# Substitutions in a minibinder against Cmr5

The starting design is an 87-residue minibinder that rests its second and third helices against a mostly helical surface of Cmr5, a CRISPR type III-B/RAMP module-associated protein from a Thorarchaeota archaeon. All structures and outcomes described here are computed predictions rather than laboratory measurements.

Target sequence: MNDTGLAQIGDTLVNLCYSVAKSLTIGKMVGEKVRDSVLAKAIRSNPIYGQIGRRTDAGAAGDAYEAIMAYLWLTGQTTIEEIITILRGNLVIDDRTSRKREAEAAALAFQKLLETMASRLPKESQ

Starting design: GIEEKMERLEELLKSSEGEDEAFMAFVRFVLDILAEIYSSSSSSDPETRRLILAALKAKLREERNDFGSPEAREMVQLLLEIASELQ

Predicted complex (target, then binder):
């Protein structure tokens, strides 16, 4: 599977997990797509982003986030339930939260998810 | 049972040469999640599991609106049945 394929799987994975985490948090069922800008903000805050090559636009950075999550999930290093639990535990919103404030809260939740996951990635040999 | 339906899905995934690559990846994605739920036994949070299954069923129903082969329709139907039996 190439990096583009990992990002495509990761996009679906991230959207599912966020939708479930948000539904649990606000107490009603919702379906959501996570904005590329949210994921880009989350990964740019993590030192791992420098290690995997810097990206200059939100689409490329978001794809990198998605590929990381797909890799970890497909290799058995995380589960759907673990991802949802971490997102739910860090998503500070309610059903009255504006879209703008929600995007900010989501970015922080995804930042925390990546902080948990980054150490599980294989290190490059030097 | 669920195991028999998962086995049938694996057979269909291996034998369906003419299907769209994106569709086949989606079927594999859903099957892998359902297998994870099936194998995790009683330790999962029931509300989280319910919402995962509900979200998967909603997405599968959207894919059913596509004009597809009999094999593609069977794969979607089997996934829906497994999801319903896990609830």
């Amino acid at each position: 599977m190439n990096d583009t394929g990992l990002a495509q799987i990761g996009d679906t994975l991230v959207n599912l997990c966020y939708s479930v985490a948000k539904s649990l948090t606000i107490g009603k069922m919702v379906g959501e797509k996570v904005r590329d800008s949210v994921l880009a903000k989350a990964i740019r805050s993590n030192p791992i982003y420098g290690q995997i090559g810097r990206r200059t636009d939100a689409g490329a950075a978001g794809d990198a986030y998605e590929a990381i999550m797909a890799y970890l999930w497909l290799t058995g290093q995380t589960t759907i339930e673990e991802i949802i639990t971490i997102l739910r535990g860090n998503l500070v919103i309610d059903d009255r939260t504006s879209r703008k404030r929600e995007a900010e809260a989501a970015a922080l939740a995804f930042q925390k998810l990546l902080e948990t996951m980054a150490s599980r990635l294989p290190k490059e040999s030097q | 049972g669920i195991e028999e339906k998962m086995e049938r899905l694996e057979e269909l995934l291996k034998s369906s040469e003419g299907e769209d690559e994106a569709f086949m990846a989606f079927v594999r994605f859903v099957l892998d999640i359902l297998a994870e739920i099936y194998s995790s036994s009683s330790s999962s949070d029931p509300e989280t599991r319910r919402l995962i299954l509900a979200a998967l069923k909603a997405k599968l129903r959207e894919e059913r609106n596509d004009f597809g082969s009999p094999e593609a329709r069977e794969m979607v139907q089997l996934l829906l049945e497994i999801a319903s039996e896990l609830q």

On binder helix 2, F29, D32, I33 and E36 gather around the target's W73. Binder helix 3 lies along a hydrophobic stretch that includes target L16, V20, L24, M29 and I84. In the loop between these helices, S44 and D45 form hydrogen bonds with target E81.

Each variant changes the binder and is compared with the running best, which is initially the starting design.

## 1. I33->Y

Binder I33, on helix 2, sits against target W73 and I80. With tyrosine here, predicted affinity decreases, and the substitution is dropped. The variant cannot be placed on the target reliably, so its contacts are uncertain. A large ring with a polar tip may fit poorly in the space isoleucine occupies.

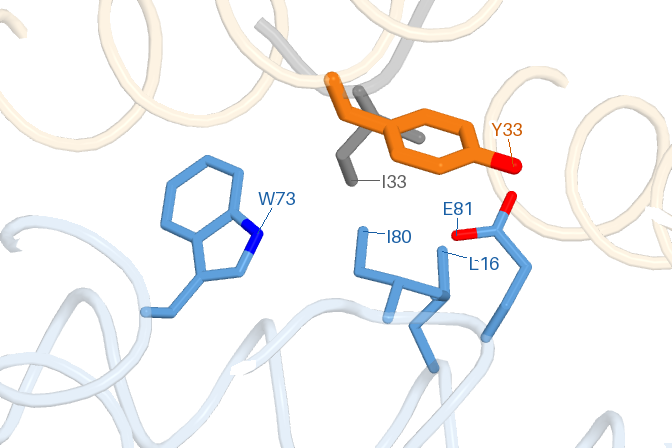
I33->Y near target L16, W73, I80 and E81, with the old side chain in gray, the new one in orange and target residues in blue. In every panel, a dashed line is a polar contact in that particular model; the text follows the consensus of the predictions, so the two can differ.

## 2. A55->I

Binder A55, on helix 3, only grazes target L16 and M29. Predicted affinity increases sharply with isoleucine, and this variant becomes the running best. I55 settles against target L16 and S19, although binder D45 loses its backbone hydrogen bond to target E81. The larger hydrophobic side chain probably fills space that alanine leaves empty.

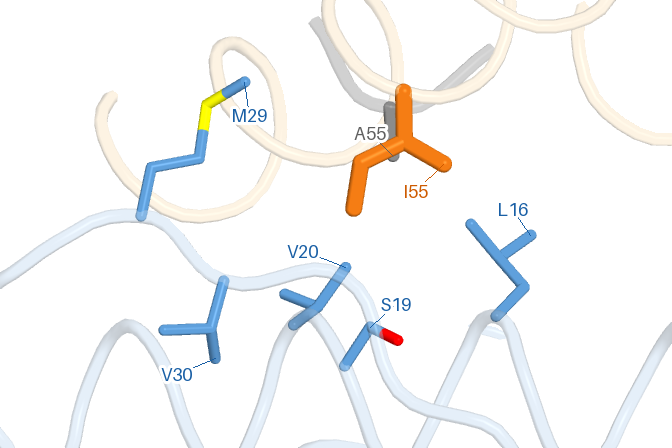
A55->I with target L16, S19, V20, M29 and V30.

## 3. L51->R

Binder L51, one turn earlier, contacts target V20, S23, L24 and M29. Arginine is predicted to be strongly deleterious and is not kept. No trustworthy binding arrangement emerges. A likely cause is the cost of pushing a long, charged side chain into a largely nonpolar patch.

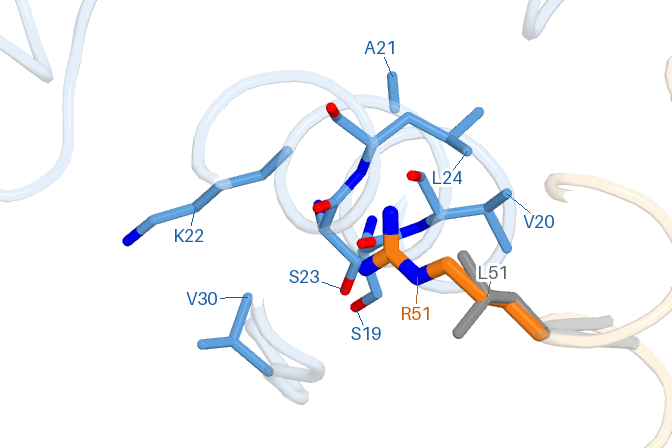
L51->R laid onto the earlier design's pose, near target S19, V20, S23 and L24.

## 4. I52->T and I55->R

On binder helix 3, I52 touches target V20, I80 and I84, while I55 touches target L16 and S19. The pair greatly underperforms in silico, leaving the running best unchanged.

T52 scarcely reaches isoleucine's former partners, and R55 retains only L16. Binder L51 also loses target V20 and S23, though the D45 backbone bond to target E81 returns. Both substitutions add polarity to a hydrophobic face, so either or both could be responsible.

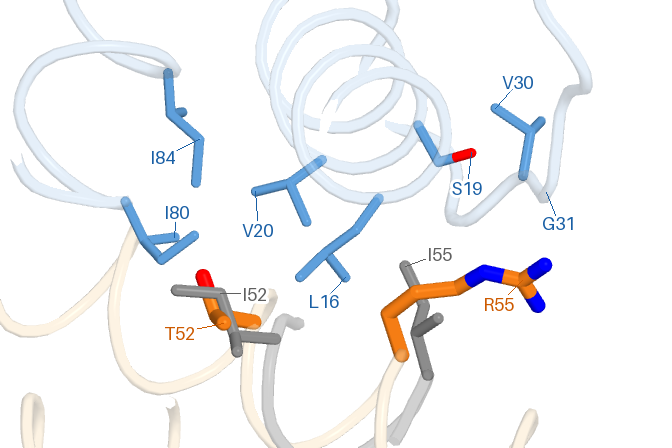
I52->T and I55->R with target L16, S19, V20, I80 and I84.

## 5. T48->I

Binder T48, early in helix 3, rests on target I84. Isoleucine is computed to be favorable and joins I55 in the running best.

I48 contacts target E81 as well as I84. Binder D45 regains its backbone bond to E81, with the two negative charges now close together, while binder I52 loses target V20. Exchanging threonine's hydroxyl for more hydrocarbon plausibly gives better coverage of I84 and the nonpolar stem of E81.

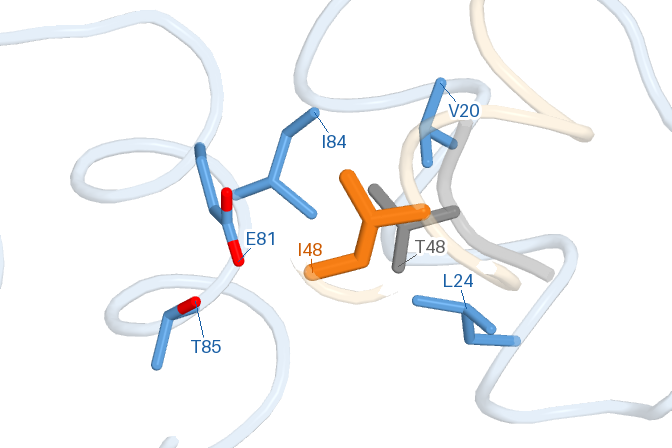
T48->I with target V20, L24, E81, I84 and T85.

## 6. E36->F

Binder E36, on helix 2, hydrogen-bonds to target W73 and to the backbone of target I80, while lying against T79 and I80. Predicted affinity is much lower with phenylalanine, so glutamate stays. F36 makes no lasting contact with the target. Its ring cannot replace the carboxylate as a hydrogen-bond acceptor, which probably accounts for much of the loss.

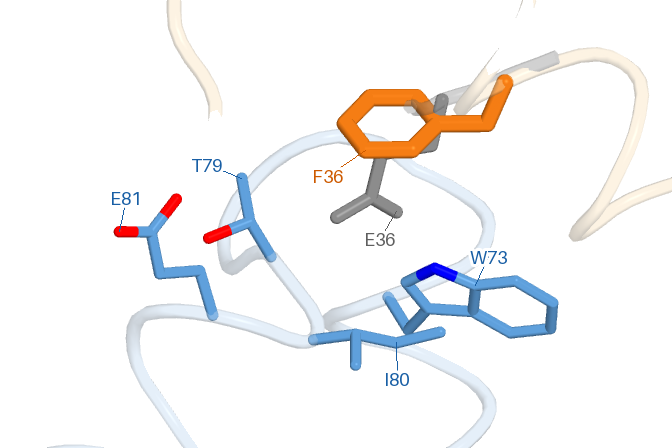
E36->F with target W73, T79, I80 and E81.

## 7. D45->S

Binder D45, in the loop, bonds to target E81 through its backbone and holds a like charge nearby. Serine lowers predicted affinity and is set aside. The backbone bond survives and the charge pairing disappears, but binder I48 loses contact with E81. Aspartate may help shape the loop in a way that outweighs any repulsion.

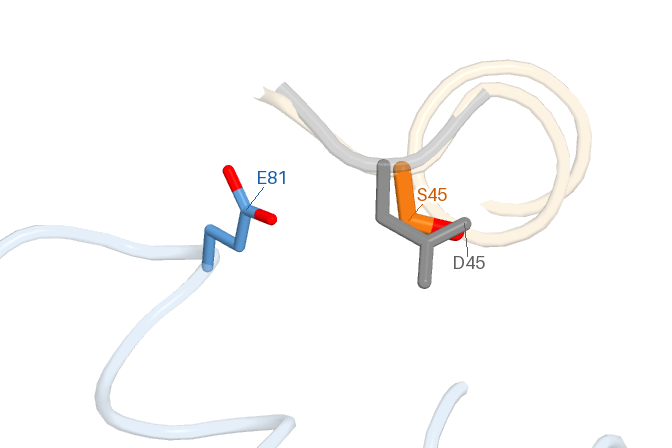
D45->S beside target E81.

## 8. E36->T

This variant puts a short polar residue in place of binder E36, the hydrogen-bond partner of target W73 and I80. It is computed to be unfavorable and is not carried forward. T36 has no consistent target partner, although binder L56 picks up target L16. Threonine can form hydrogen bonds but is probably too short to make these ones.

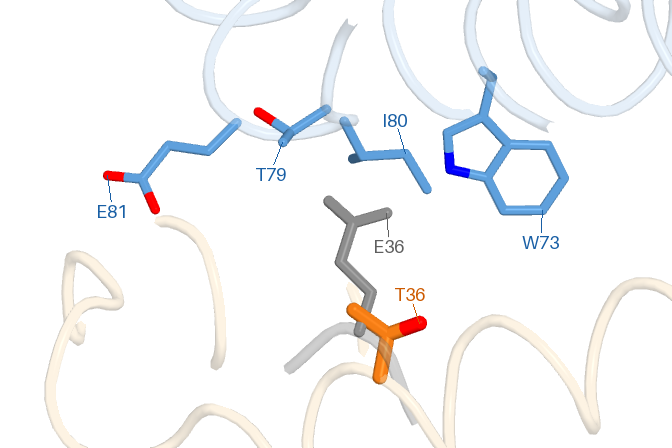
E36->T with target W73, T79, I80 and E81.

## 9. D45->Y

Binder D45, with its backbone bond to target E81 and its nearby negative charge, now becomes tyrosine. Predicted affinity decreases, and aspartate remains.

Y45 reaches target T85 and gives up the backbone bond, while binder S43 forms a hydrogen bond to E81 instead. Both serine and tyrosine remove the charge without a predicted benefit, suggesting that aspartate has a structural role that the contacts do not reveal.

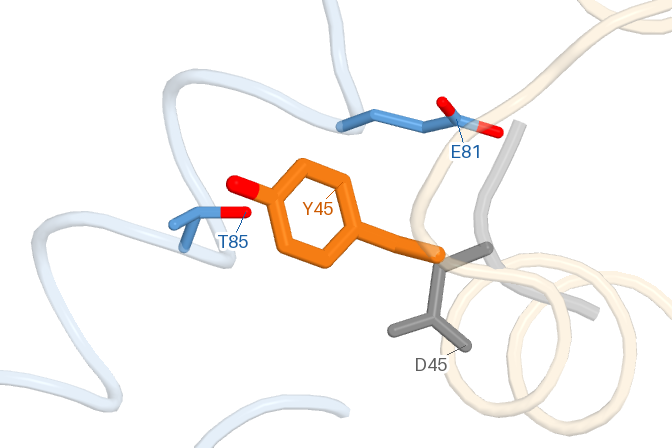
D45->Y with target E81 and T85.

## 10. D32->V

Binder D32, on helix 2, lies against target W73. The valine variant underperforms in silico and is discarded. V32 still touches W73, so the contacts do not explain the result. Valine's branch close to the backbone may be awkward in this helix.

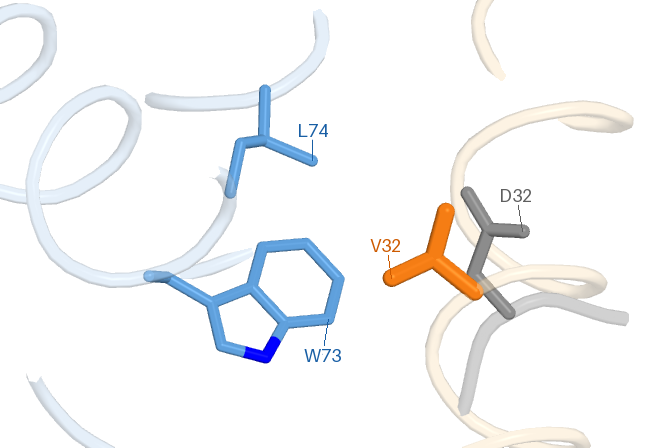
D32->V with target W73 and L74.

## 11. E36->Y

Tyrosine replaces binder E36, which contacts target T79 and hydrogen-bonds to W73 and the I80 backbone. Predicted affinity falls steeply, and the running best stands.

Y36 keeps contact with T79 but makes neither hydrogen bond, while binder L56 gains target L16. Together with the phenylalanine and threonine variants, this suggests that the site needs both glutamate's reach and its carboxylate.

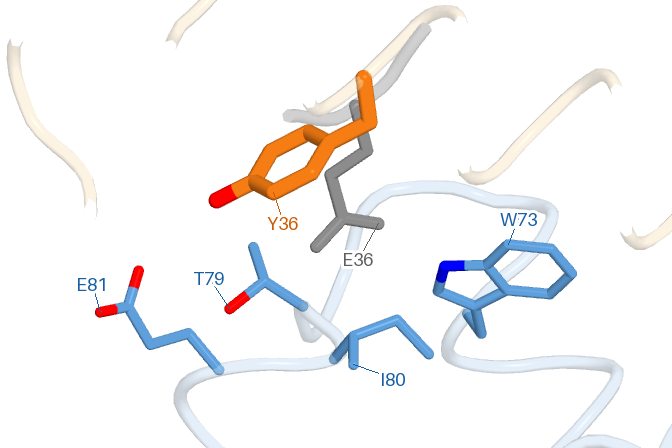
E36->Y with target W73, T79, I80 and E81.

## 12. F29->A and K59->M

Binder F29, on helix 2, contacts target T12, L13, L16 and W73, while binder K59, on helix 3, has no persistent target partner. Together the substitutions raise predicted affinity, and both enter the running best.

A29 touches target I9 and T12, and M59 reaches target L16. Nearby, binder A25, F26 and R28 gain contacts with target Q8, T12 and I9, respectively. Removing the ring may let helix 2 settle closer while methionine covers L16, but neither substitution is tested alone, so the credit cannot be divided.

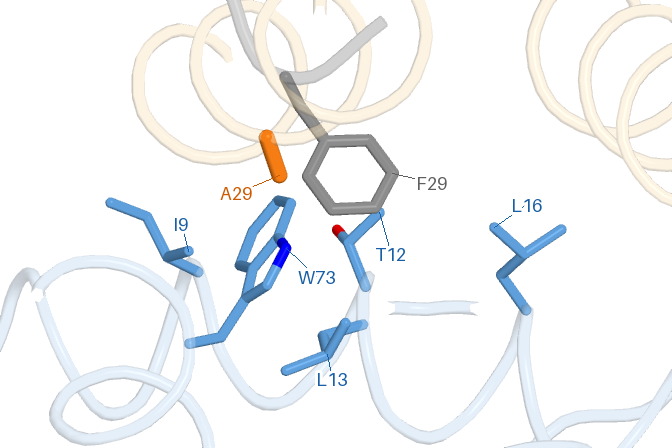
F29->A with target I9, T12, L13, L16 and W73.

## 13. A25->G

Binder A25, on helix 2, now touches target Q8. Glycine is predicted to be neutral, and the running best keeps alanine. G25 only brushes target Q8 and I9, suggesting that alanine's methyl group contributes little here.

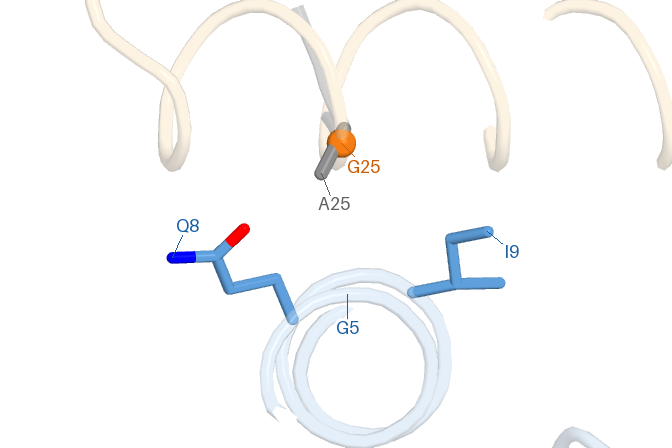
A25->G with target G5, Q8 and I9.

## 14. E47->P and L51->M

On binder helix 3, E47 contacts target L24, and L51 contacts target V20, S23, L24 and M29. The combination is computed to be highly unfavorable and is rejected.

The variant's position on the target is uncertain, so no new contacts can be trusted. Proline could disturb the start of the helix, or the longer methionine could fit poorly. This variant cannot separate the two.

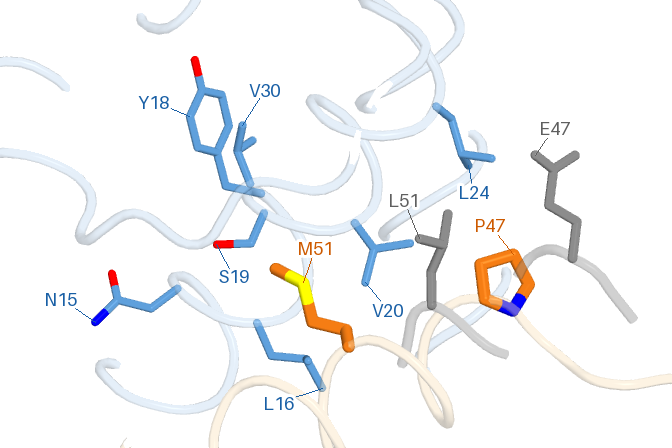
E47->P and L51->M laid onto the earlier design's pose, near target L16, S19, V20 and L24.

## 15. L51->A

Alanine alone replaces binder L51, the neighbor of target V20, S23, L24 and M29. Predicted affinity is essentially unchanged, and leucine is retained.

A51 still touches V20 and L24, and binder E47 gains a salt bridge with target R88, which may offset the lost contacts. Leucine's full bulk thus seems dispensable, and the arginine result more likely reflects added charge or length.

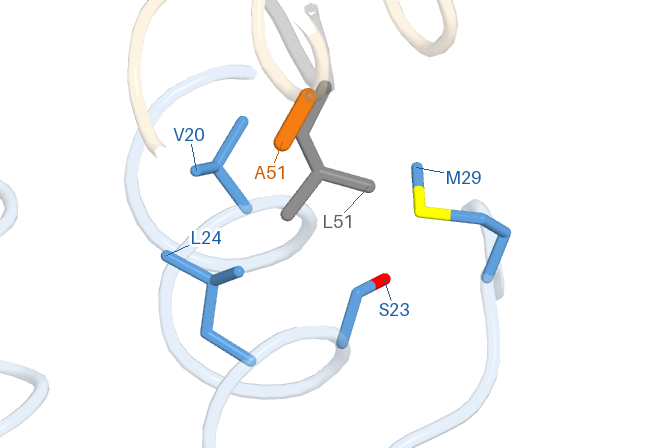
L51->A with target V20, S23, L24 and M29.

## 16. E17->K and A25->G

Binder E17 lies in a loop with no regular target contact, and binder A25 touches target Q8. The pair performs about as well as the running best in silico and is not adopted.

K17 likewise finds no partner, G25 skims target Q8 and I9, and binder M59 loses target L16. Since glycine alone is also neutral, the charge reversal appears to matter little.

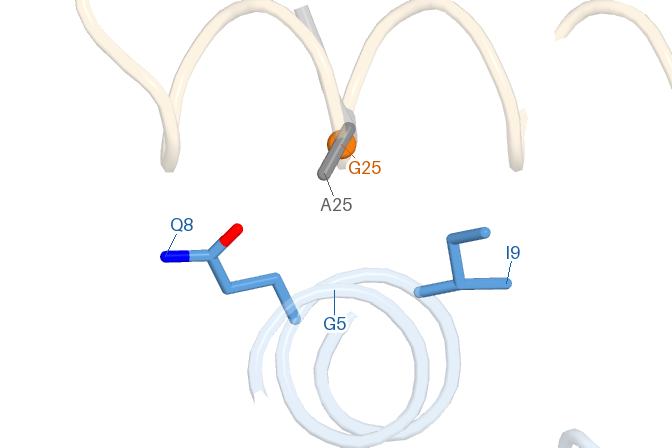
A25->G with target G5, Q8 and I9.

## 17. R28->K

Binder R28, on helix 2, leans on target I9. Lysine leaves predicted affinity about level, so arginine stays. K28 keeps the positive charge but makes only a glancing contact with I9, suggesting that this interaction is a minor one.

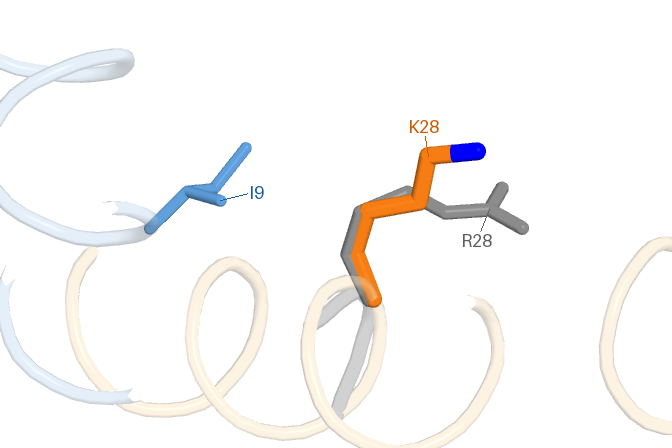
R28->K beside target I9.

## The final design

The overall best is variant 12, carrying F29->A, T48->I, A55->I and K59->M. Its predicted affinity is much higher than that of the starting design, and its interface is modelled with confidence.

Final design: GIEEKMERLEELLKSSEGEDEAFMAFVRAVLDILAEIYSSSSSSDPEIRRLILAILKAMLREERNDFGSPEAREMVQLLLEIASELQ

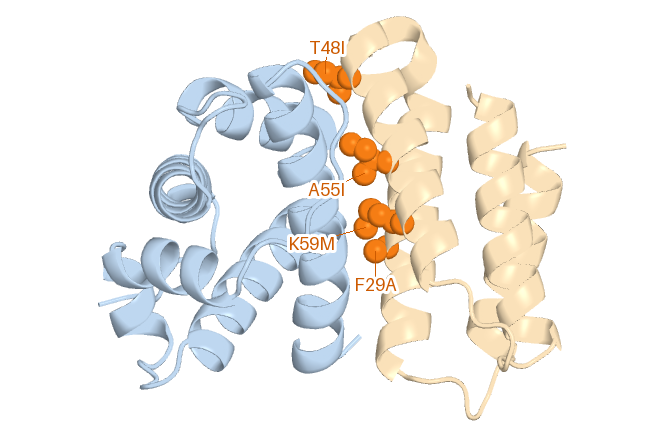
The whole final complex, with the target in pale blue, the binder in pale orange and side chains that differ from the start as orange spheres.

## What this target wants from a binder

The predictions favor a hydrophobic face on binder helix 3. Isoleucine at 55, the largest single predicted gain, covers target L16, S19, V20 and M29 in the final design. Isoleucine at 48 covers target E81 and I84, while binder I52, L56 and M59 gather around target L16. Position 51 accepts leucine or alanine.

On binder helix 2, they favor glutamate at 36 for its hydrogen bonds to target W73 and the I80 backbone, with I33 and D32 beside W73. Alanine at 29 is favored in combination with methionine at 59. The loop does best with aspartate at 45, despite the nearby target E81, while binder positions 17, 25 and 28 tolerate the changes tried.

The predictions argue most strongly against arginine at 51, aromatic rings at 36, and the pairs I52->T with I55->R and E47->P with L51->M. They also disfavor threonine at 36, tyrosine at 33 and valine at 32. Overall, they favor nonpolar side chains sized to the target's hydrophobic surface, with the glutamate's hydrogen bonds left intact.